Interviewer: The target is a phosphotransferase system HPr family protein from Spirochaetaceae: MITRELTVTNPKGIHVRPSGLLYKAALKHQSRIVLSKNGQQADCREIVMILALGAQQGDIITLQVEGPDEVEAAAEIEEIFSLNFMDTD

The starting design is an 89-residue helical minibinder: SSEIRESIRRLGRAIRERFAQQDEELAEEFMREIEELVEEEDEEEIERLIRNLVRIIIKFLRKVLGEEEVPEEMEQRIGRALARFLRNQ

Here is the predicted structure of the unmutated complex.
Amino acid sequence: MITRELTVTNPKGIHVRPSGLLYKAALKHQSRIVLSKNGQQADCREIVMILALGAQQGDIITLQVEGPDEVEAAAEIEEIFSLNFMDTD
Amino acid sequence: SSEIRESIRRLGRAIRERFAQQDEELAEEFMREIEELVEEEDEEEIERLIRNLVRIIIKFLRKVLGEEEVPEEMEQRIGRALARFLRNQ
Repeated sequence: MITRELTVTNPKGIHVRPSGLLYKAALKHQSRIVLSKNGQQADCREIVMILALGAQQGDIITLQVEGPDEVEAAAEIEEIFSLNFMDTD
Repeated sequence: SSEIRESIRRLGRAIRERFAQQDEELAEEFMREIEELVEEEDEEEIERLIRNLVRIIIKFLRKVLGEEEVPEEMEQRIGRALARFLRNQ
């Protein structure tokens, strides 16, 4: 299992389009990908739970990844965060 | 219980804030269904309210992400995710 802390740096936070990116990334991997904020968890295969996190700029999100491709999966999620979810706003 | 009601409201507010950026009327419709769900105890009405919430969520996801990014299976996944959230509260 891989655990990381990631910061939301894009101004609009994890709104609908970023949630879609995380959801699509989760579908590509066999590993379970969970984001947590203040004890609230979101399995990234459930896009509604990602939206429900209400993650905003400055929030620190715990990433937990466990499975056969957890290294690759965690790396993809970390890259998405580092690119500000490809969010131009 | 009041803890369950507050959890439902918190989930609803987080999701509504994402909707309001794109469609305030749809966000208001979503919150009305959330507030009704908070007060409902009848299992059949809870199921109806969950279905209504799912339709609103799907409509919004299609608007922002495009129809090809919202497959037919997503409606069932969202419904199951919401039902599980309520059960675990």

Where do they meet?

Designer: On a largely helical face of the target, where hydrophobic V16, I47, V48, L51 and A52 are bordered by K12, H15, R17, Y23, K24, R45 and E46. The binder covers it with helices 1, 3 and 4 and a loop. All structures and binding effects here are computed predictions, not measurements.

Interviewer: Do L11F, L61E and I78L compromise binding relative to the starting design?

Designer: Yes, severely in the prediction, and no reliable pose emerges. Originally, binder L11, L61 and I78 rest on target A52, I47 and V48, respectively. Burying a glutamate against I47 would probably be costly, but the three replacements can't be separated.

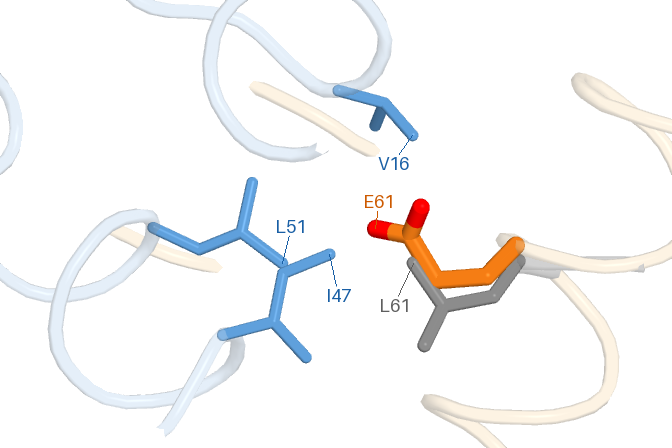
L61E overlaid on the starting pose near target V16, I47 and L51, with the old side chain gray, the new one orange and target residues blue. These views use one predicted model apiece and draw its polar contacts as dashes; the description keeps to bonds found in a majority of the models.

Interviewer: Comment on whether R18Q favours or disfavours binding.

Designer: It favours predicted binding and becomes the current lead. In helix 1, glutamine keeps the arginine's packing against target H15 and L51 but gives up its hydrogen bonds to the K12 and A55 backbone. Binder M74 also reaches target I47, while V64 loses its backbone hydrogen bond to target R17. These contacts don't readily explain the gain.

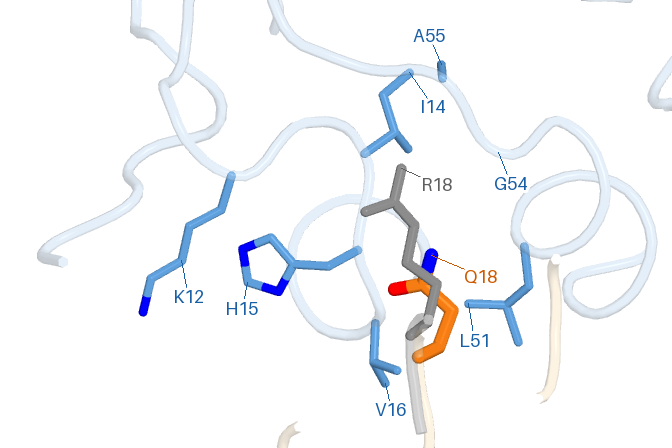
R18Q among target K12, H15, L51 and A55.

Interviewer: How do F60M and F85D look for binding?

Designer: Poor; modelled binding deteriorates. Binder F60 in helix 3 lies against target V16, which methionine only grazes. In helix 4, D85 sits closer against target M49 than phenylalanine does, placing a charge beside a nonpolar side chain. Either could hurt, even though binder F19 gains contact with V16.

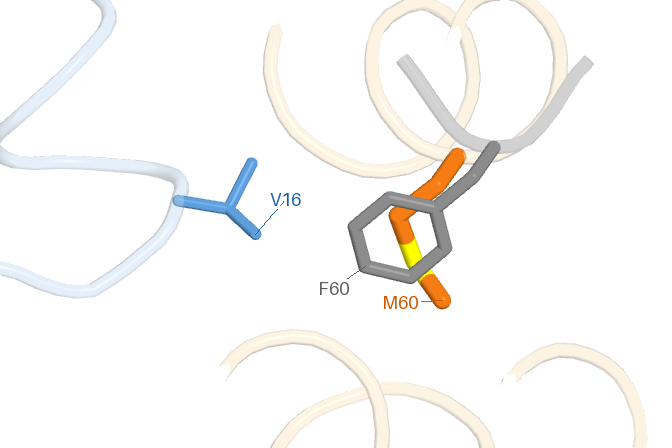
F60M beside target V16.

Interviewer: Do Q21K, Q22D and E67P compromise binding relative to the current lead?

Designer: No, the mutant roughly matches it in the prediction, so the lead stays. Binder Q21 only brushes target H15, whereas K21 hydrogen-bonds to the K12 backbone. D22 comes just within reach of target H15 and V16, and loop position 67 stays clear. Binder R84 also gains a salt bridge with target E46, so extra contacts needn't bring a benefit.

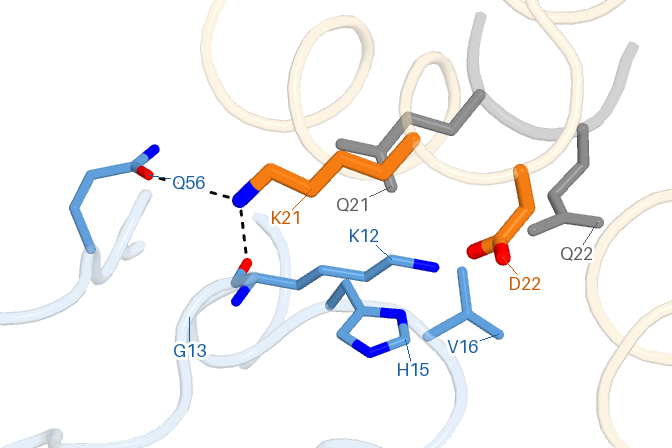
Q21K and Q22D near target K12, H15 and V16.

Interviewer: Do R10Q, Q18H and A81V favour or disfavour binding?

Designer: Neither, by prediction, and they aren't kept. Binder position 10 loses a faint contact with target Q40. H18 trades packing on target H15 for a hydrogen bond to the L51 backbone, and V81 adds target V48 to its contacts with E46 and M49. Binder L11 and I15 leave target A52, so gains and losses may cancel.

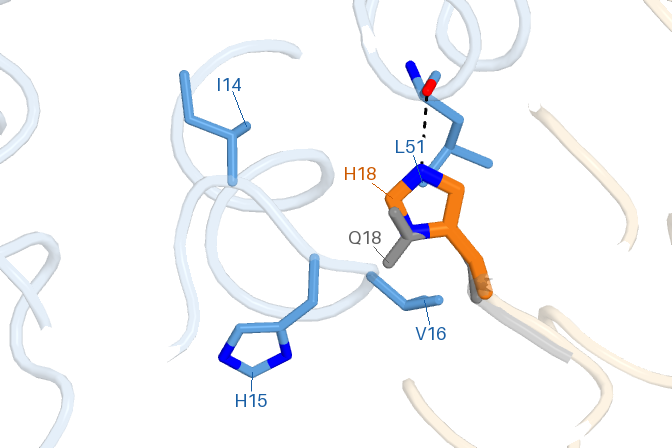
Q18H near target H15 and L51.

Interviewer: How do Q22D, V38A and V64I look?

Designer: Promising: predicted binding improves, making this the current lead. Binder V64 in helix 3 touches target V16; the larger isoleucine covers R17 too, and its backbone hydrogen-bonds to R17. Positions 22 and 38 make no lasting target contact, and the salt bridge from binder R84 to target E46 appears. Fuller packing at 64 is a plausible cause, though it isn't isolated.

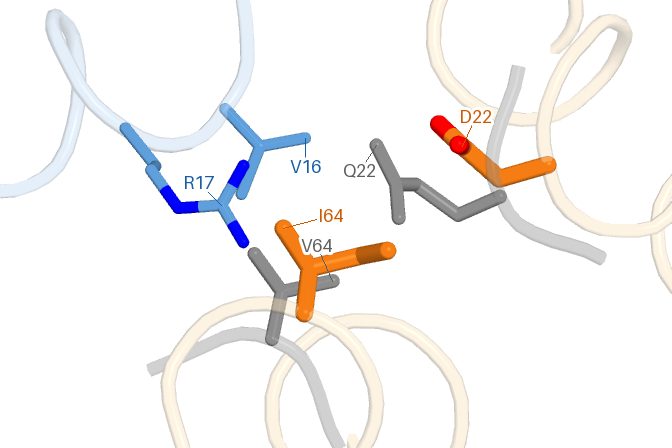
V64I and Q22D with target V16 and R17.

Interviewer: Do I15L, F60L and I78A compromise binding?

Designer: Yes, the predicted loss is large. Binder position 15 shifts from target V48 and A52 to L51, and L60 loses target V16. Alanine at 78 keeps target V48 but no longer reaches I47. The smaller side chains at 60 and 78 probably leave the hydrophobic patch underfilled.

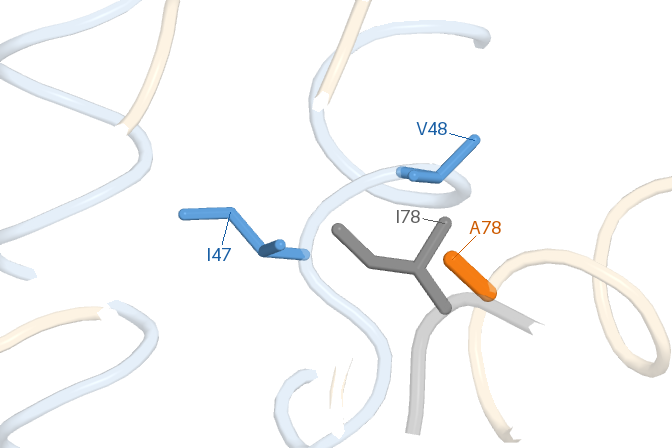
I78A beside target I47 and V48.

Interviewer: Comment on how F60Y, L61N and L82Y affect binding.

Designer: They strongly disfavour it in the model, leaving no dependable pose. In the lead, binder F60 meets target V16, L61 skims V16, I47 and L51, and L82 rests on V48. Each replacement brings a polar group to a nonpolar surface, where it would likely shed water without finding a partner.

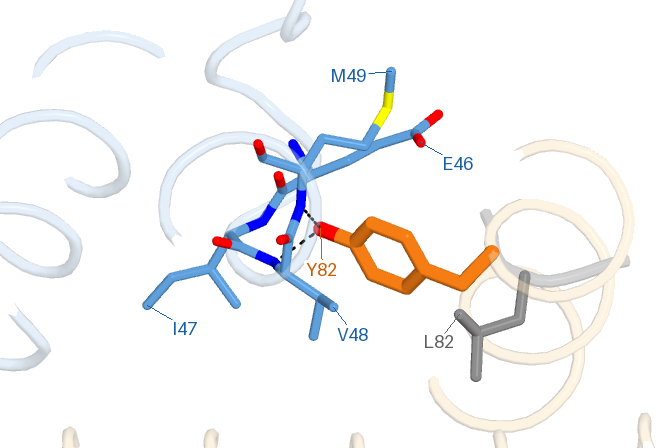
L82Y near target E46, I47, V48 and M49.

Interviewer: How does I78M look for binding?

Designer: Promising: computed binding improves, and it joins the lead. In helix 4, isoleucine touches target I47 and V48, while methionine keeps only V48. Elsewhere binder I15 gains target L51 and F85 gains M49, though R77 leaves Y23. The flexible, unbranched side chain may let the surrounding helices settle better.

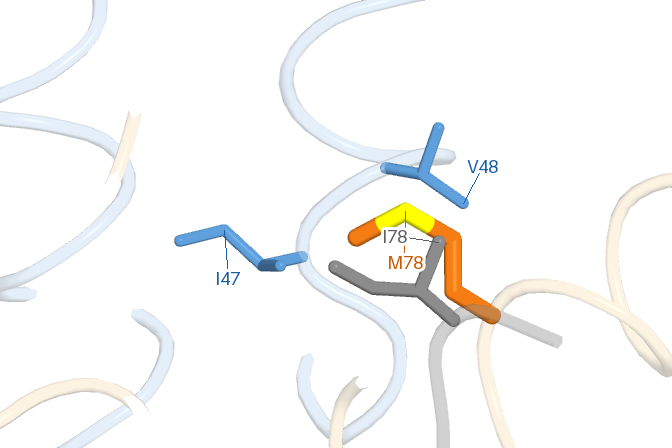
I78M beside target I47 and V48.

Interviewer: Do I15L and E69K compromise binding relative to the current lead?

Designer: Yes, predicted binding falls sharply. Binder E69, in the loop before helix 4, forms a salt bridge with target K24. Lysine loses that contact, and its like charge would be expected to repel K24. Meanwhile L15 swaps target A52 for V48, and binder Q18 leaves target H15, so the charge reversal may not be the whole cause.

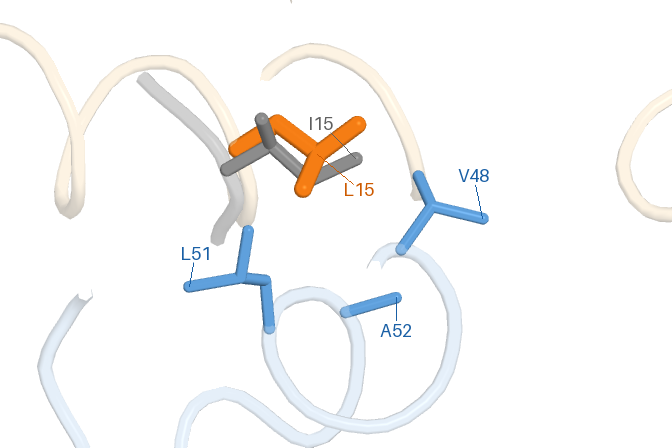
I15L near target V48, L51 and A52.

Interviewer: Do E3I and Q21K favour or disfavour binding?

Designer: They do neither in the prediction, and the lead is unchanged. Binder position 3 is off the interface with either side chain. Q21 has only a glancing contact with target K12, and here lysine makes no stable contact at all.

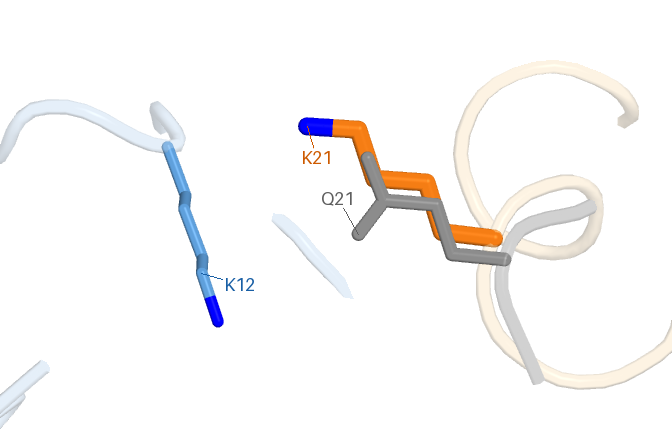
Q21K with target K12.

Interviewer: How do L65E, R77K and L82F look?

Designer: Very poor; predicted binding deteriorates greatly, and the pose is uncertain. In the lead, binder L65 lies against target V16 and R17, R77 forms a salt bridge with E46, and L82 contacts V48. Glutamate removes a hydrophobic contact, lysine has a shorter reach, and phenylalanine may crowd V48. Any of them could contribute.

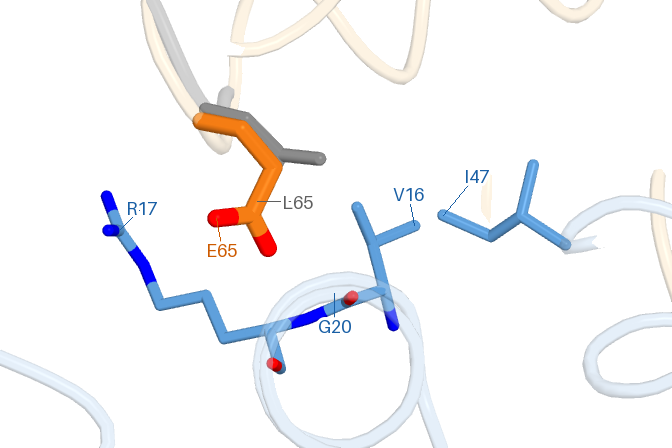
L65E overlaid on the lead's pose near target V16, R17, G20 and I47.

Interviewer: Do I15L and F60Y compromise binding?

Designer: Yes, modelled binding is weaker. Binder Y60 still contacts target V16, but L15 keeps only L51 and loses A52, and binder Q18 slips off L51. All three mutants containing I15L fare worse, which hints that isoleucine's branching fits better. However, each also alters position 60 or 69.

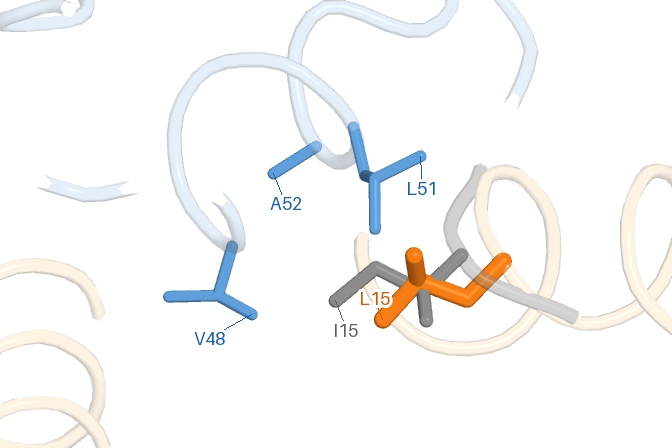
I15L with target V48, L51 and A52.

Interviewer: Comment on whether F19I and E41V favour or disfavour binding.

Designer: They favour predicted binding, and both enter the lead. Binder position 19 goes from no lasting contact to a light touch on target V16, while loop position 41 stays away. The larger changes are nearby: binder Q21 now lies against target K12 and H15, and D22 hydrogen-bonds to H15. Binder L11 and I15 release target A52, and L61 releases I47. The smaller residue at 19 may let the end of helix 1 approach the target's loop.

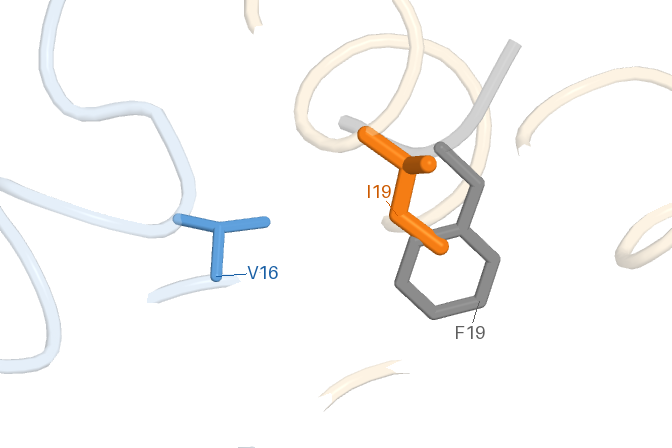
F19I beside target V16.

Interviewer: How do Q18H and R84K look for binding?

Designer: Very poor; expected binding drops steeply. Binder Q18 hydrogen-bonds to the backbone of target A55, whereas histidine bonds to that of I14 and L51. K84 loses the arginine's salt bridge with target E46, and binder D22 loses packing on H15 and V16. An earlier mutant tolerates Q18H, so I suspect the lost bridge, although the background differs.

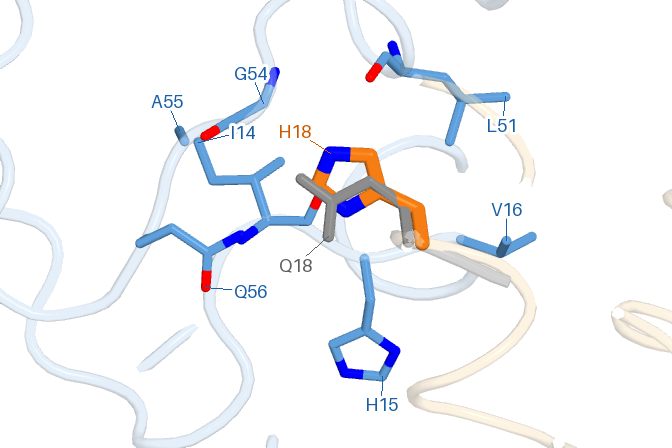
Q18H among target I14, H15, L51, G54 and A55.

Interviewer: Does R77L compromise binding relative to the current lead?

Designer: No, it about matches it in the prediction and isn't adopted here. In this lead, binder R77 lies against target R45, putting like charges together. Leucine keeps the packing without the charge, and binder L61 regains target I47. That looks helpful, yet it brings no clear gain.

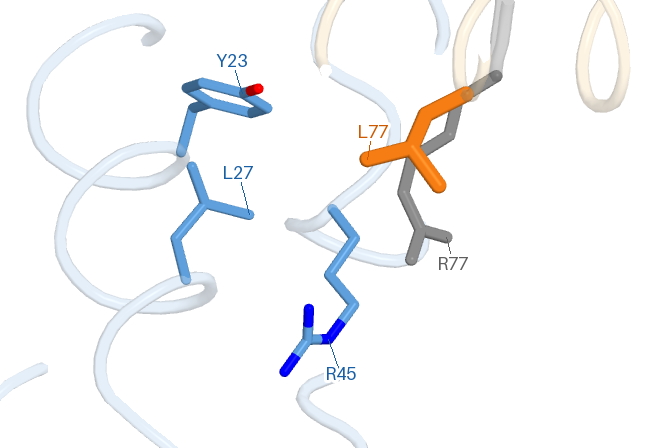
R77L near target Y23, L27 and R45.

Interviewer: Do Q21K, Q76R and R77L together favour or disfavour binding?

Designer: They favour predicted binding, and all three are kept. Binder K21 retains glutamine's packing on target K12 and H15 and adds backbone hydrogen bonding with K12. L77 again rests on target R45, and position 76 makes no steady contact. Since R77L alone is neutral, K21 may matter now that helix 1 reaches the loop, but R76 or the combination could be responsible.

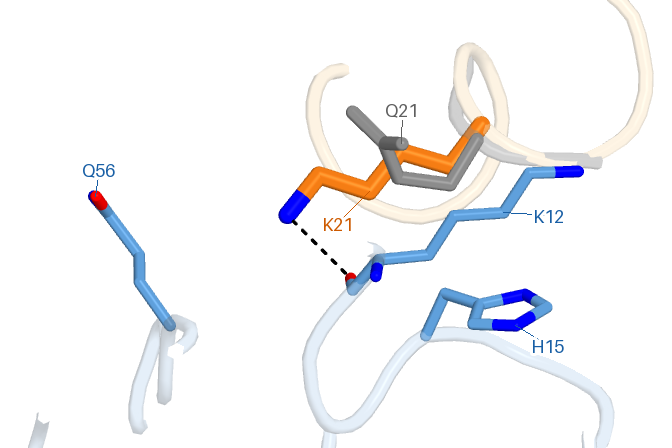
Q21K near target K12, H15 and Q56.

Interviewer: Which design is best overall?

Designer: That last mutant, which is predicted to bind far better than the start, with a confidently modelled interface. It carries R18Q, F19I, Q21K, Q22D, V38A, E41V, V64I, Q76R, R77L and I78M.

Its sequence is: SSEIRESIRRLGRAIREQIAKDDEELAEEFMREIEELAEEVDEEEIERLIRNLVRIIIKFLRKILGEEEVPEEMERLMGRALARFLRNQ

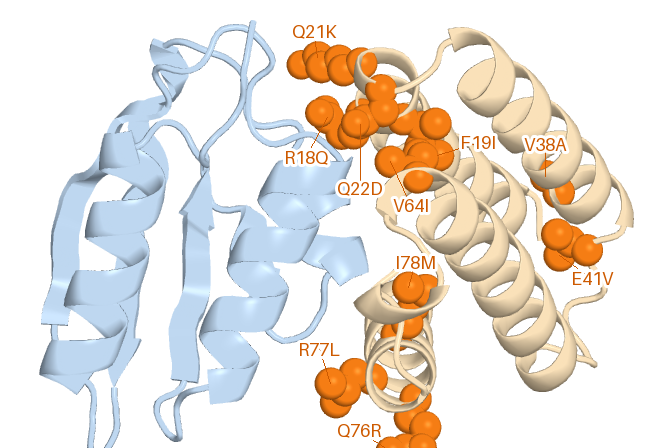
The final complex, with the target pale blue, the binder pale orange and side chains that differ from the start as orange spheres.

Interviewer: So what does this target want from a binder?

Designer: The predictions favour a hydrophobic centre: binder I15 on target L51, L61 on I47, I64 and L65 on V16 and R17, M74 on Y23 and I47, and M78 and L82 on V48. Around it, they favour polar partners. Binder Q18 and K21 meet the target's loop around K12 and H15, D22 hydrogen-bonds to H15 and pairs with R17, E69 pairs with K24, and R84 with E46. Leucine is adequate at binder position 77, beside target R45.

They argue against polar or charged residues at binder positions 61 and 65, aromatics at 82, alanine at 78, leucine at 15, lysine at 69 or 84, and replacing F60. Those warnings all come from combined replacements, so they are less certain than the predicted gains from R18Q and I78M, which each stand alone.